# Designing a minibinder against a Nocardioides DUF4184 protein

The binder covers a largely helical surface, with nonpolar patches, acidic side chains and adjoining loops, on a DUF4184 family protein from Nocardioides. It is a helical minibinder of 66 residues.

Target sequence: MIITNHVWTGAVIGAVAPGPVSAFAAGVVSHFVLDQVPHWGDDSIFMEVAVPDGLVGLAALGALARTARGDRRASVLAGMLGACLPDADKPSNLFFGRSPFPAALDEWHVSIQREHTDRLPQEVVVAAVGLLAARWVLRHDRPRRRVR

Starting binder: LELLYRIEAFLARRALPVAERALKKGKASKMQRRIYRNARSPEYFSPAYFRYRHARIFYRHFLAPA

Computed backbone of the complex, before any changes:
């Protein structure tokens, strides 16, 4: 799944989570759940998609973090970071030839993917709608409940 | 468009030697094999070919019938 879709999902999770630790954990879980939803994947155009997606994803991460209110910002950031973490093997393998994760975890992560080469427009639409929805949620979010 | 070209070209240049090493070890992923096949050619890094690749993707995925 394109990283931008993990970014906005993590932000929404952060907005509703009790705190940053739970936001991060739920973000990581959401990454694997979304990878099992039918989505785009095509290694033949990987660079042509991943580079603009990475740039948009970074911009979205910054924008959603700034939109987060007060003490909710830490949870929102943690949710986004947790949602993106499982794909860290992609840049690590691409540029350093190794993954930060055990091979069994990476193999399982690949095995759960439901990739389709023709779903790129679907992912772009989901990203556009999801970013707007996440922005709306963060603008109308309540102050974080004190848990600890 | 120019900034995207510069970033994509830089990253492909950085990824190429890693893909080469993975191929020599027989451990290259599908993505790494594709990167090697494409980026080993100097033509891959021309601005015209960059524009062509992206226009082709856009047309095939957003404009052409499925």
């Amino acid at each position: 799944m394109i990283i931008t879709n993990h970014v906005w999902t993590g932000a929404v999770i952060g907005a509703v989570a009790p705190g940053p630790v739970s936001a991060f954990a739920a973000g990581v879980v959401s990454h694997f759940v979304l990878d099992q939803v039918p989505h785009w994947g095509d290694d033949s155009i990987f660079m042509e998609v991943a580079v603009p997606d990475g740039l948009v994803g970074l911009a979205a991460l910054g924008a959603l973090a700034r939109t987060a209110r007060g003490d909710r910002r830490a949870s929102v950031l943690a949710g986004m970071l947790g949602a993106c973490l499982p794909d860290a093997d992609k840049p690590s393998n691409l540029f350093f030839g190794r993954s930060p994760f055990p091979a069994a975890l990476d193999e399982w992560h690949v095995s759960i993917q439901r990739e389709h080469t023709d779903r790129l427009p679907q992912e772009v639409v989901v990203a556009a709608v999801g970013l707007l929805a996440a922005r709306w949620v963060l603008r109308h979010d309540r102050p974080r409940r004190r848990v600890r | 468009l120019e900034l995207l070209y510069r970033i994509e070209a830089f990253l492909a240049r950085r990824a190429l030697p890693v893909a080469e090493r993975a191929l020599k070890k027989g451990k290259a992923s599908k993505m790494q094999r594709r990167i090697y096949r494409n980026a080993r050619s100097p033509e891959y890094f021309s601005p015209a070919y960059f524009r062509y690749r992206h226009a082709r993707i856009f047309y095939r995925h957003f404009l052409a019938p499925a």

Every structure and binding effect here comes from computation, not measurement. Each variant puts one mutation into the baseline, the best binder so far, and is compared with it.

## Helix 1 and the target's Phe95 patch

Q: What does L11V do in the binder's first helix?

A: It is predicted to be harmless, with no gain, so the baseline stays. Leu11 rests against target Val51 and Phe95. Valine keeps these and adds Met47 and Leu94, but nearby binder residues lose contacts, which may cancel any benefit.

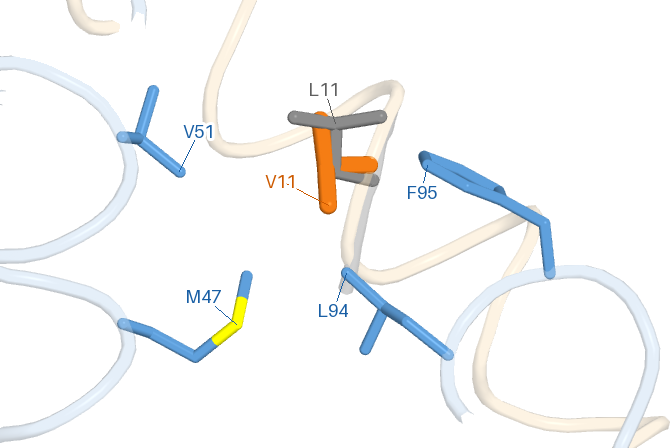
L11V, with the old side chain gray, the new one orange, and target Met47, Val51, Leu94 and Phe95 blue. Here and below, any dashes link polar atoms that lie close in one sampled model; the description keeps to bonds found in a majority of the models.

Q: And L11I, at the same position?

A: It ranks about level, and Leu11 remains. Isoleucine reaches the same target residues as valine, suggesting that this nonpolar spot accepts several aliphatic shapes.

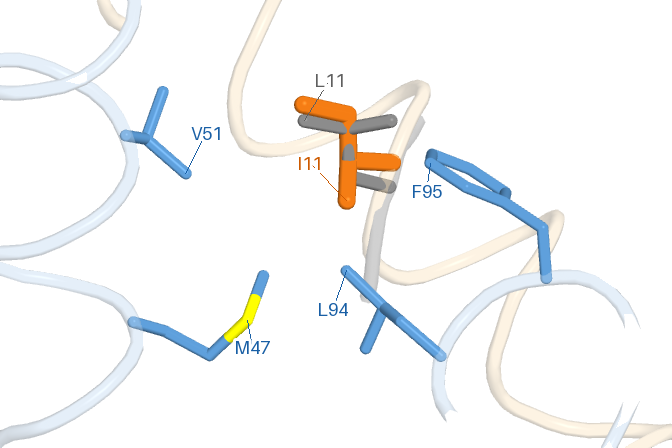
L11I with target Met47, Val51, Leu94 and Phe95.

Q: How does A15F fare, one turn along?

A: The variant ranks higher and becomes the baseline. Ala15 touches target Leu94 and Phe95; phenylalanine also reaches Met47, probably covering hydrophobic surface that a methyl group cannot. Binder Arg14 also gains a hydrogen bond to the backbone of target Phe95.

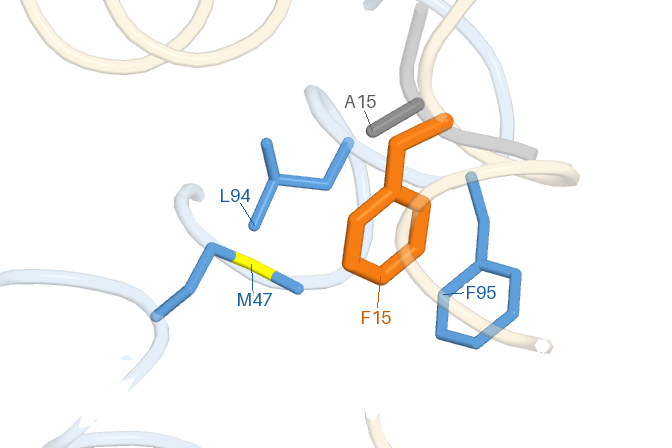
A15F with target Met47, Leu94 and Phe95.

## Helix 2 and the target's Asp43 loop

Q: What follows from R34N in the second helix?

A: It is predicted to be helpful and is carried forward. Arg34 hydrogen-bonds to the backbone of target Ser44, whereas asparagine bonds to the backbone of both Asp43 and Ser44. A short amide may fit this loop more closely, although binder His61 loses its hydrogen bond to target Thr117.

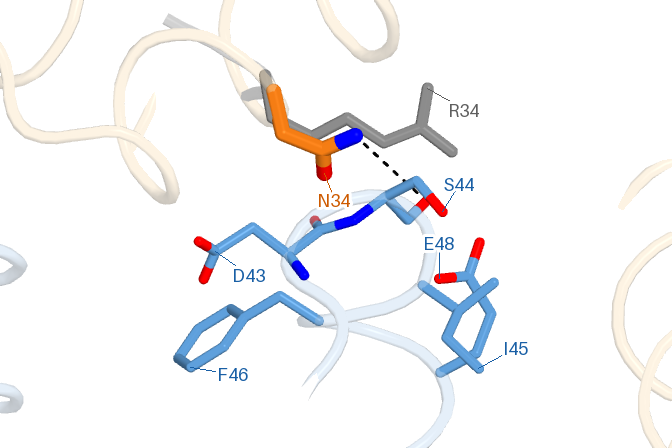
R34N with target Asp43, Ser44 and their neighbors.

## Helix 1 near target Met47 and Phe95

Q: What is the effect of R14Y in the first helix?

A: The design ranks far lower. Arg14 lies against target Phe95 and hydrogen-bonds to its backbone, while tyrosine makes no lasting contact with the target. The rigid ring seems unable to replace a long, flexible hydrogen-bond donor.

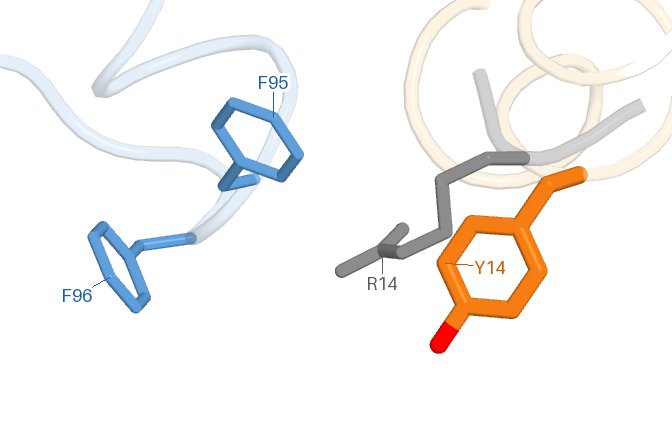
R14Y with target Phe95 and Phe96.

Q: How does the same helix respond to A12G?

A: This mutation is predicted to be very harmful. Both alanine and glycine only graze target Met47, so direct contact explains little. Glycine may destabilize the helix; farther off, binder Asn34 loses its hydrogen bond to target Ser44.

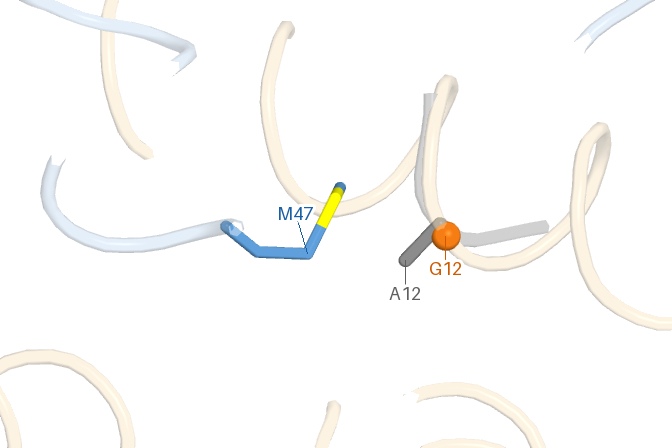
A12G with target Met47.

Q: Where does F15V rank?

A: Much lower than the baseline. Valine still meets target Leu94 and Phe95 but falls short of Met47, and binder Arg14 loses its hydrogen bond to Phe95. Nonpolar character without the ring's reach appears insufficient.

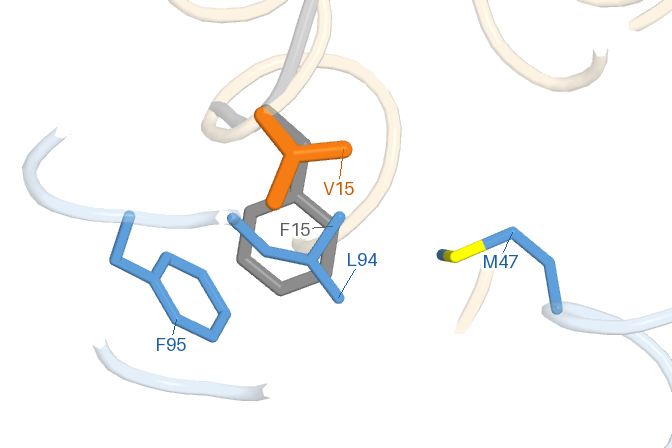
F15V with target Met47, Leu94 and Phe95.

## The target's Leu120 patch and Asp43

Q: What happens with F62M in the third helix?

A: It ranks far lower. Methionine touches target Leu120, Pro121 and Val124 just as phenylalanine does, though binder His61 loses Leu120. That small change hardly explains the drop; a flat, rigid ring may simply fit better than a flexible chain.

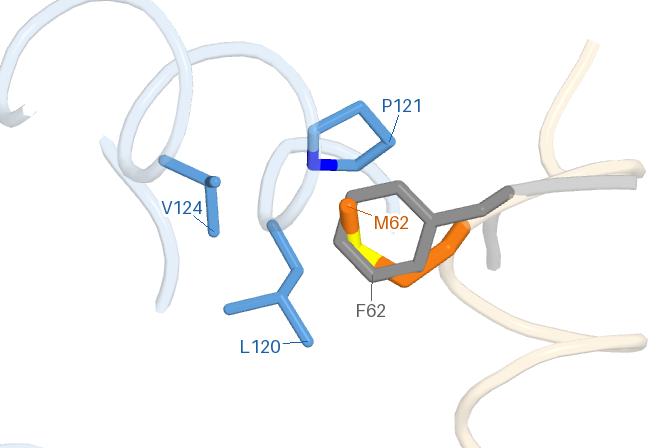
F62M with target Leu120, Pro121 and Val124.

Q: What does M31K do in the second helix?

A: It ranks higher, giving a new baseline that contains A15F, R34N and M31K. Met31 lies against target Phe46, Lys90 and Leu94. Lysine gives up Leu94, keeps the others and forms a salt bridge with Asp43. Pairing that negative charge while retaining some hydrocarbon contact probably accounts for the gain.

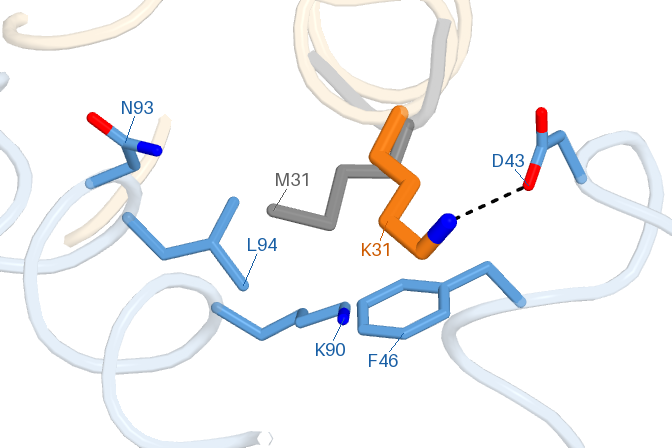
M31K with target Asp43, Phe46, Lys90, Asn93 and Leu94.

## Helices 1 and 3 across the target surface

Q: How does L11W compare in the first helix?

A: It is predicted to be strongly harmful. Tryptophan meets target Val51 and Phe95 as leucine does, so the contacts do not explain the loss. Since valine and isoleucine are tolerated, the bulky indole may be too large here.

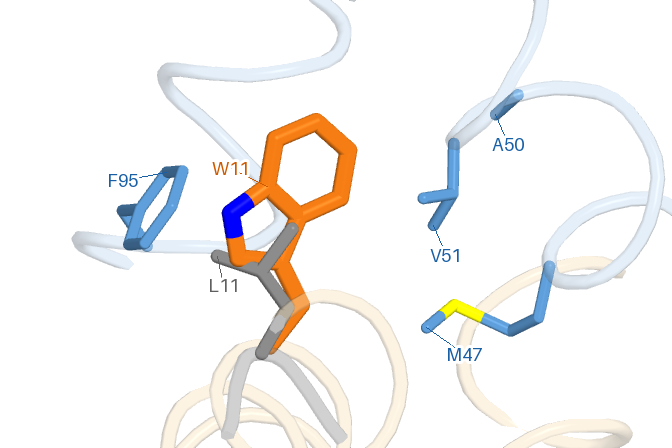
L11W with target Met47, Ala50, Val51 and Phe95.

Q: What comes of F62I in the third helix?

A: The variant ranks lower. Isoleucine holds target Leu120 but loses Pro121 and Val124, and binder His61 leaves Leu120 and Pro121. Methionine keeps more contacts yet fares worse, so contacts alone cannot order these variants. Both suggest a preference for the aromatic ring.

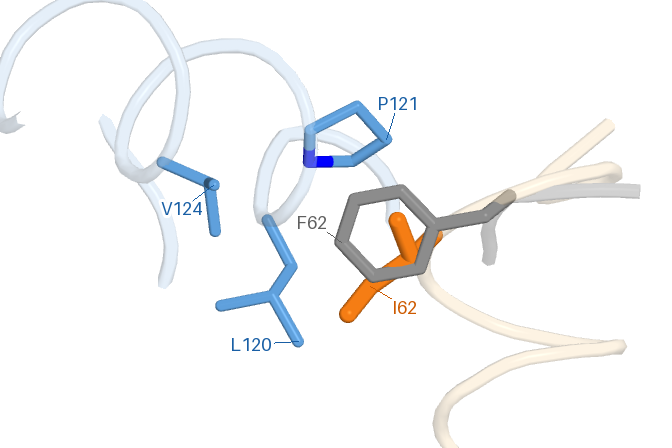
F62I with target Leu120, Pro121 and Val124.

Q: What about H54Q, earlier in that helix?

A: The prediction is that it is harmful. His54 rests against target Glu48, which glutamine only brushes. The imidazole ring probably supports that side chain better than a mobile amide does.

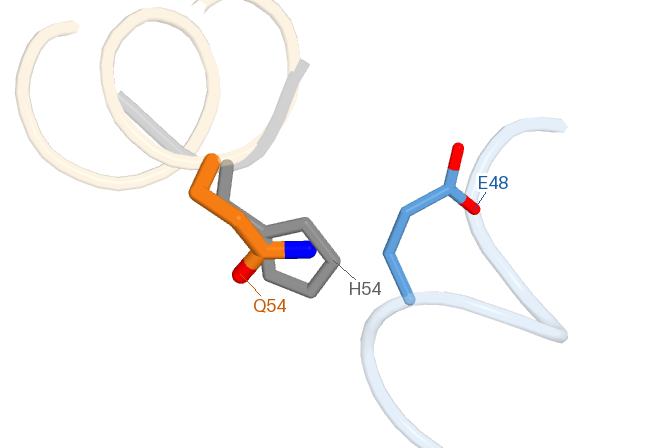
H54Q with target Glu48.

Q: How does F15A fare in the current baseline?

A: It ranks much lower. Alanine retains only target Phe95, losing Met47 and Leu94, and binder Arg14 again loses its backbone hydrogen bond. Together with F15V, this suggests that the large ring both covers the patch and helps position Arg14.

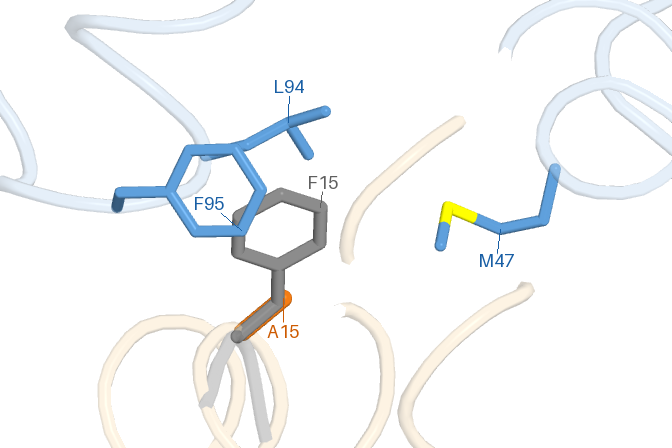
F15A with target Met47, Leu94 and Phe95.

Q: What does I57M bring to the third helix?

A: The design ranks lower. Methionine, like isoleucine, contacts target Ile45 and Glu48, while binder His61 trades Pro121 for Ile45. The contacts give no clear cause, though a stiffer, branched side chain may seat the helix better.

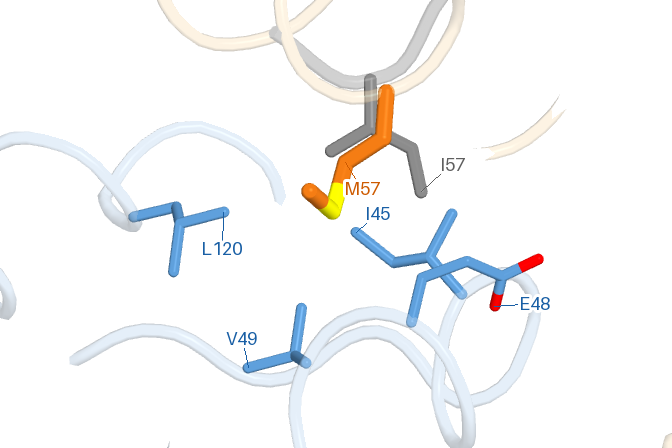
I57M with target Ile45, Glu48, Val49 and Leu120.

## Helix 1 near target Glu48 and Val51

Q: What is predicted for E8Y in the first helix?

A: It comes out as very harmful. Glu8 touches target Met47 and Val51, close to the like-charged Glu48. Tyrosine keeps those contacts, removes the charge and hydrogen-bonds to Glu48, all of which looks attractive. However, binder Arg53 loses packing against Glu48 and binder Phe62 leaves target Leu120, so the ring may disturb the wider fit.

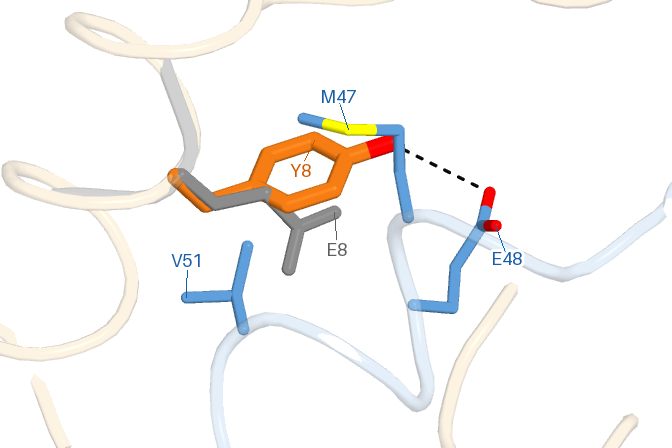
E8Y with target Met47, Glu48 and Val51.

Q: And E8D?

A: This variant ranks lower. Aspartate keeps the negative charge but scarcely reaches target Met47 and Val51. With tyrosine also unfavorable, the position seems to need glutamate's length without extra bulk.

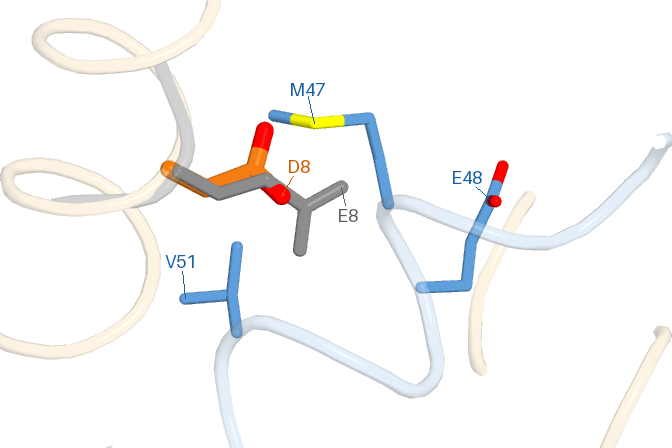
E8D with target Met47, Glu48 and Val51.

Q: How does L4Y do, near the binder's N-terminus?

A: It is predicted to be harmful. Leu4 sits against target Pro52, and tyrosine adds Val51. Meanwhile binder Lys31 loses target Lys90 and binder Arg53 loses packing against Glu48, so the added contact may come at a cost elsewhere.

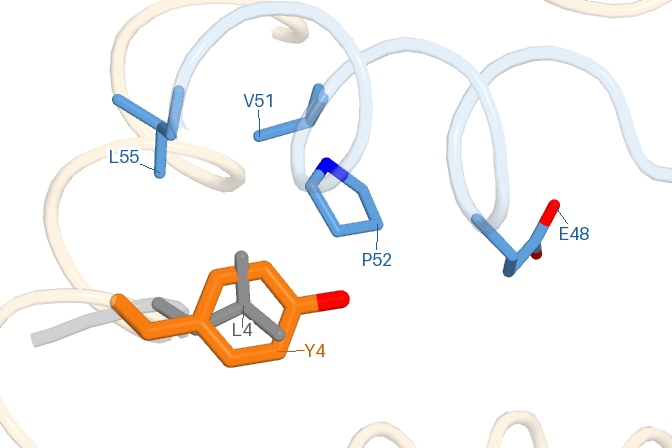
L4Y with target Glu48, Val51, Pro52 and Leu55.

## The whole interface

The best design overall carries A15F, R34N and M31K. It ranks far higher than the starting binder, and its interface is predicted with confidence.

Final binder: LELLYRIEAFLARRFLPVAERALKKGKASKKQRNIYRNARSPEYFSPAYFRYRHARIFYRHFLAPA

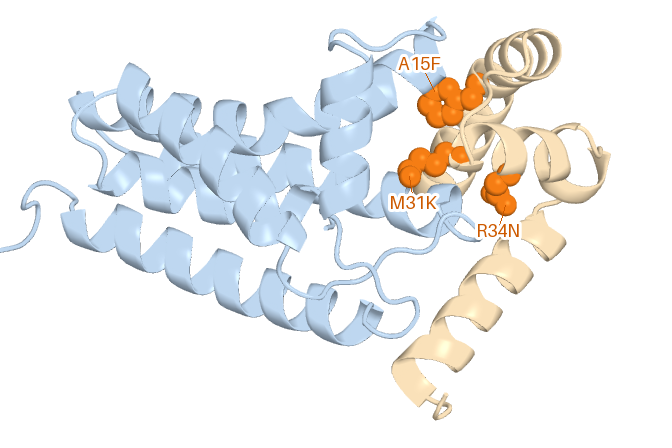
The final complex, with the target pale blue, the binder pale orange and the side chains that differ from the start as orange spheres.

On the target's Met47, Val51, Leu94 and Phe95 surface, the predictions favor a large aromatic ring at binder position 15, a modest aliphatic side chain at 11, and Arg14 bonding to the Phe95 backbone. The target's Leu120, Pro121 and Val124 patch prefers phenylalanine at binder position 62.

At the target's Asp43 loop, they favor lysine at binder position 31 for a salt bridge and a short amide at 34, although Asn34 keeps only a contact with Ser44, without its hydrogen bonds, in the final model. Around target Glu48, binder His54, Ile57 and Glu8 outrank their tested replacements, while Arg53, never mutated, supplies a salt bridge.

In the binder, the predictions argue against glycine at 12, smaller residues at 15, aspartate at 8, methionine or isoleucine at 62, and the bulky rings tried at 4, 8, 11 and 14. An extra contact or a removed charge clash appears worthwhile only when the surrounding fit survives.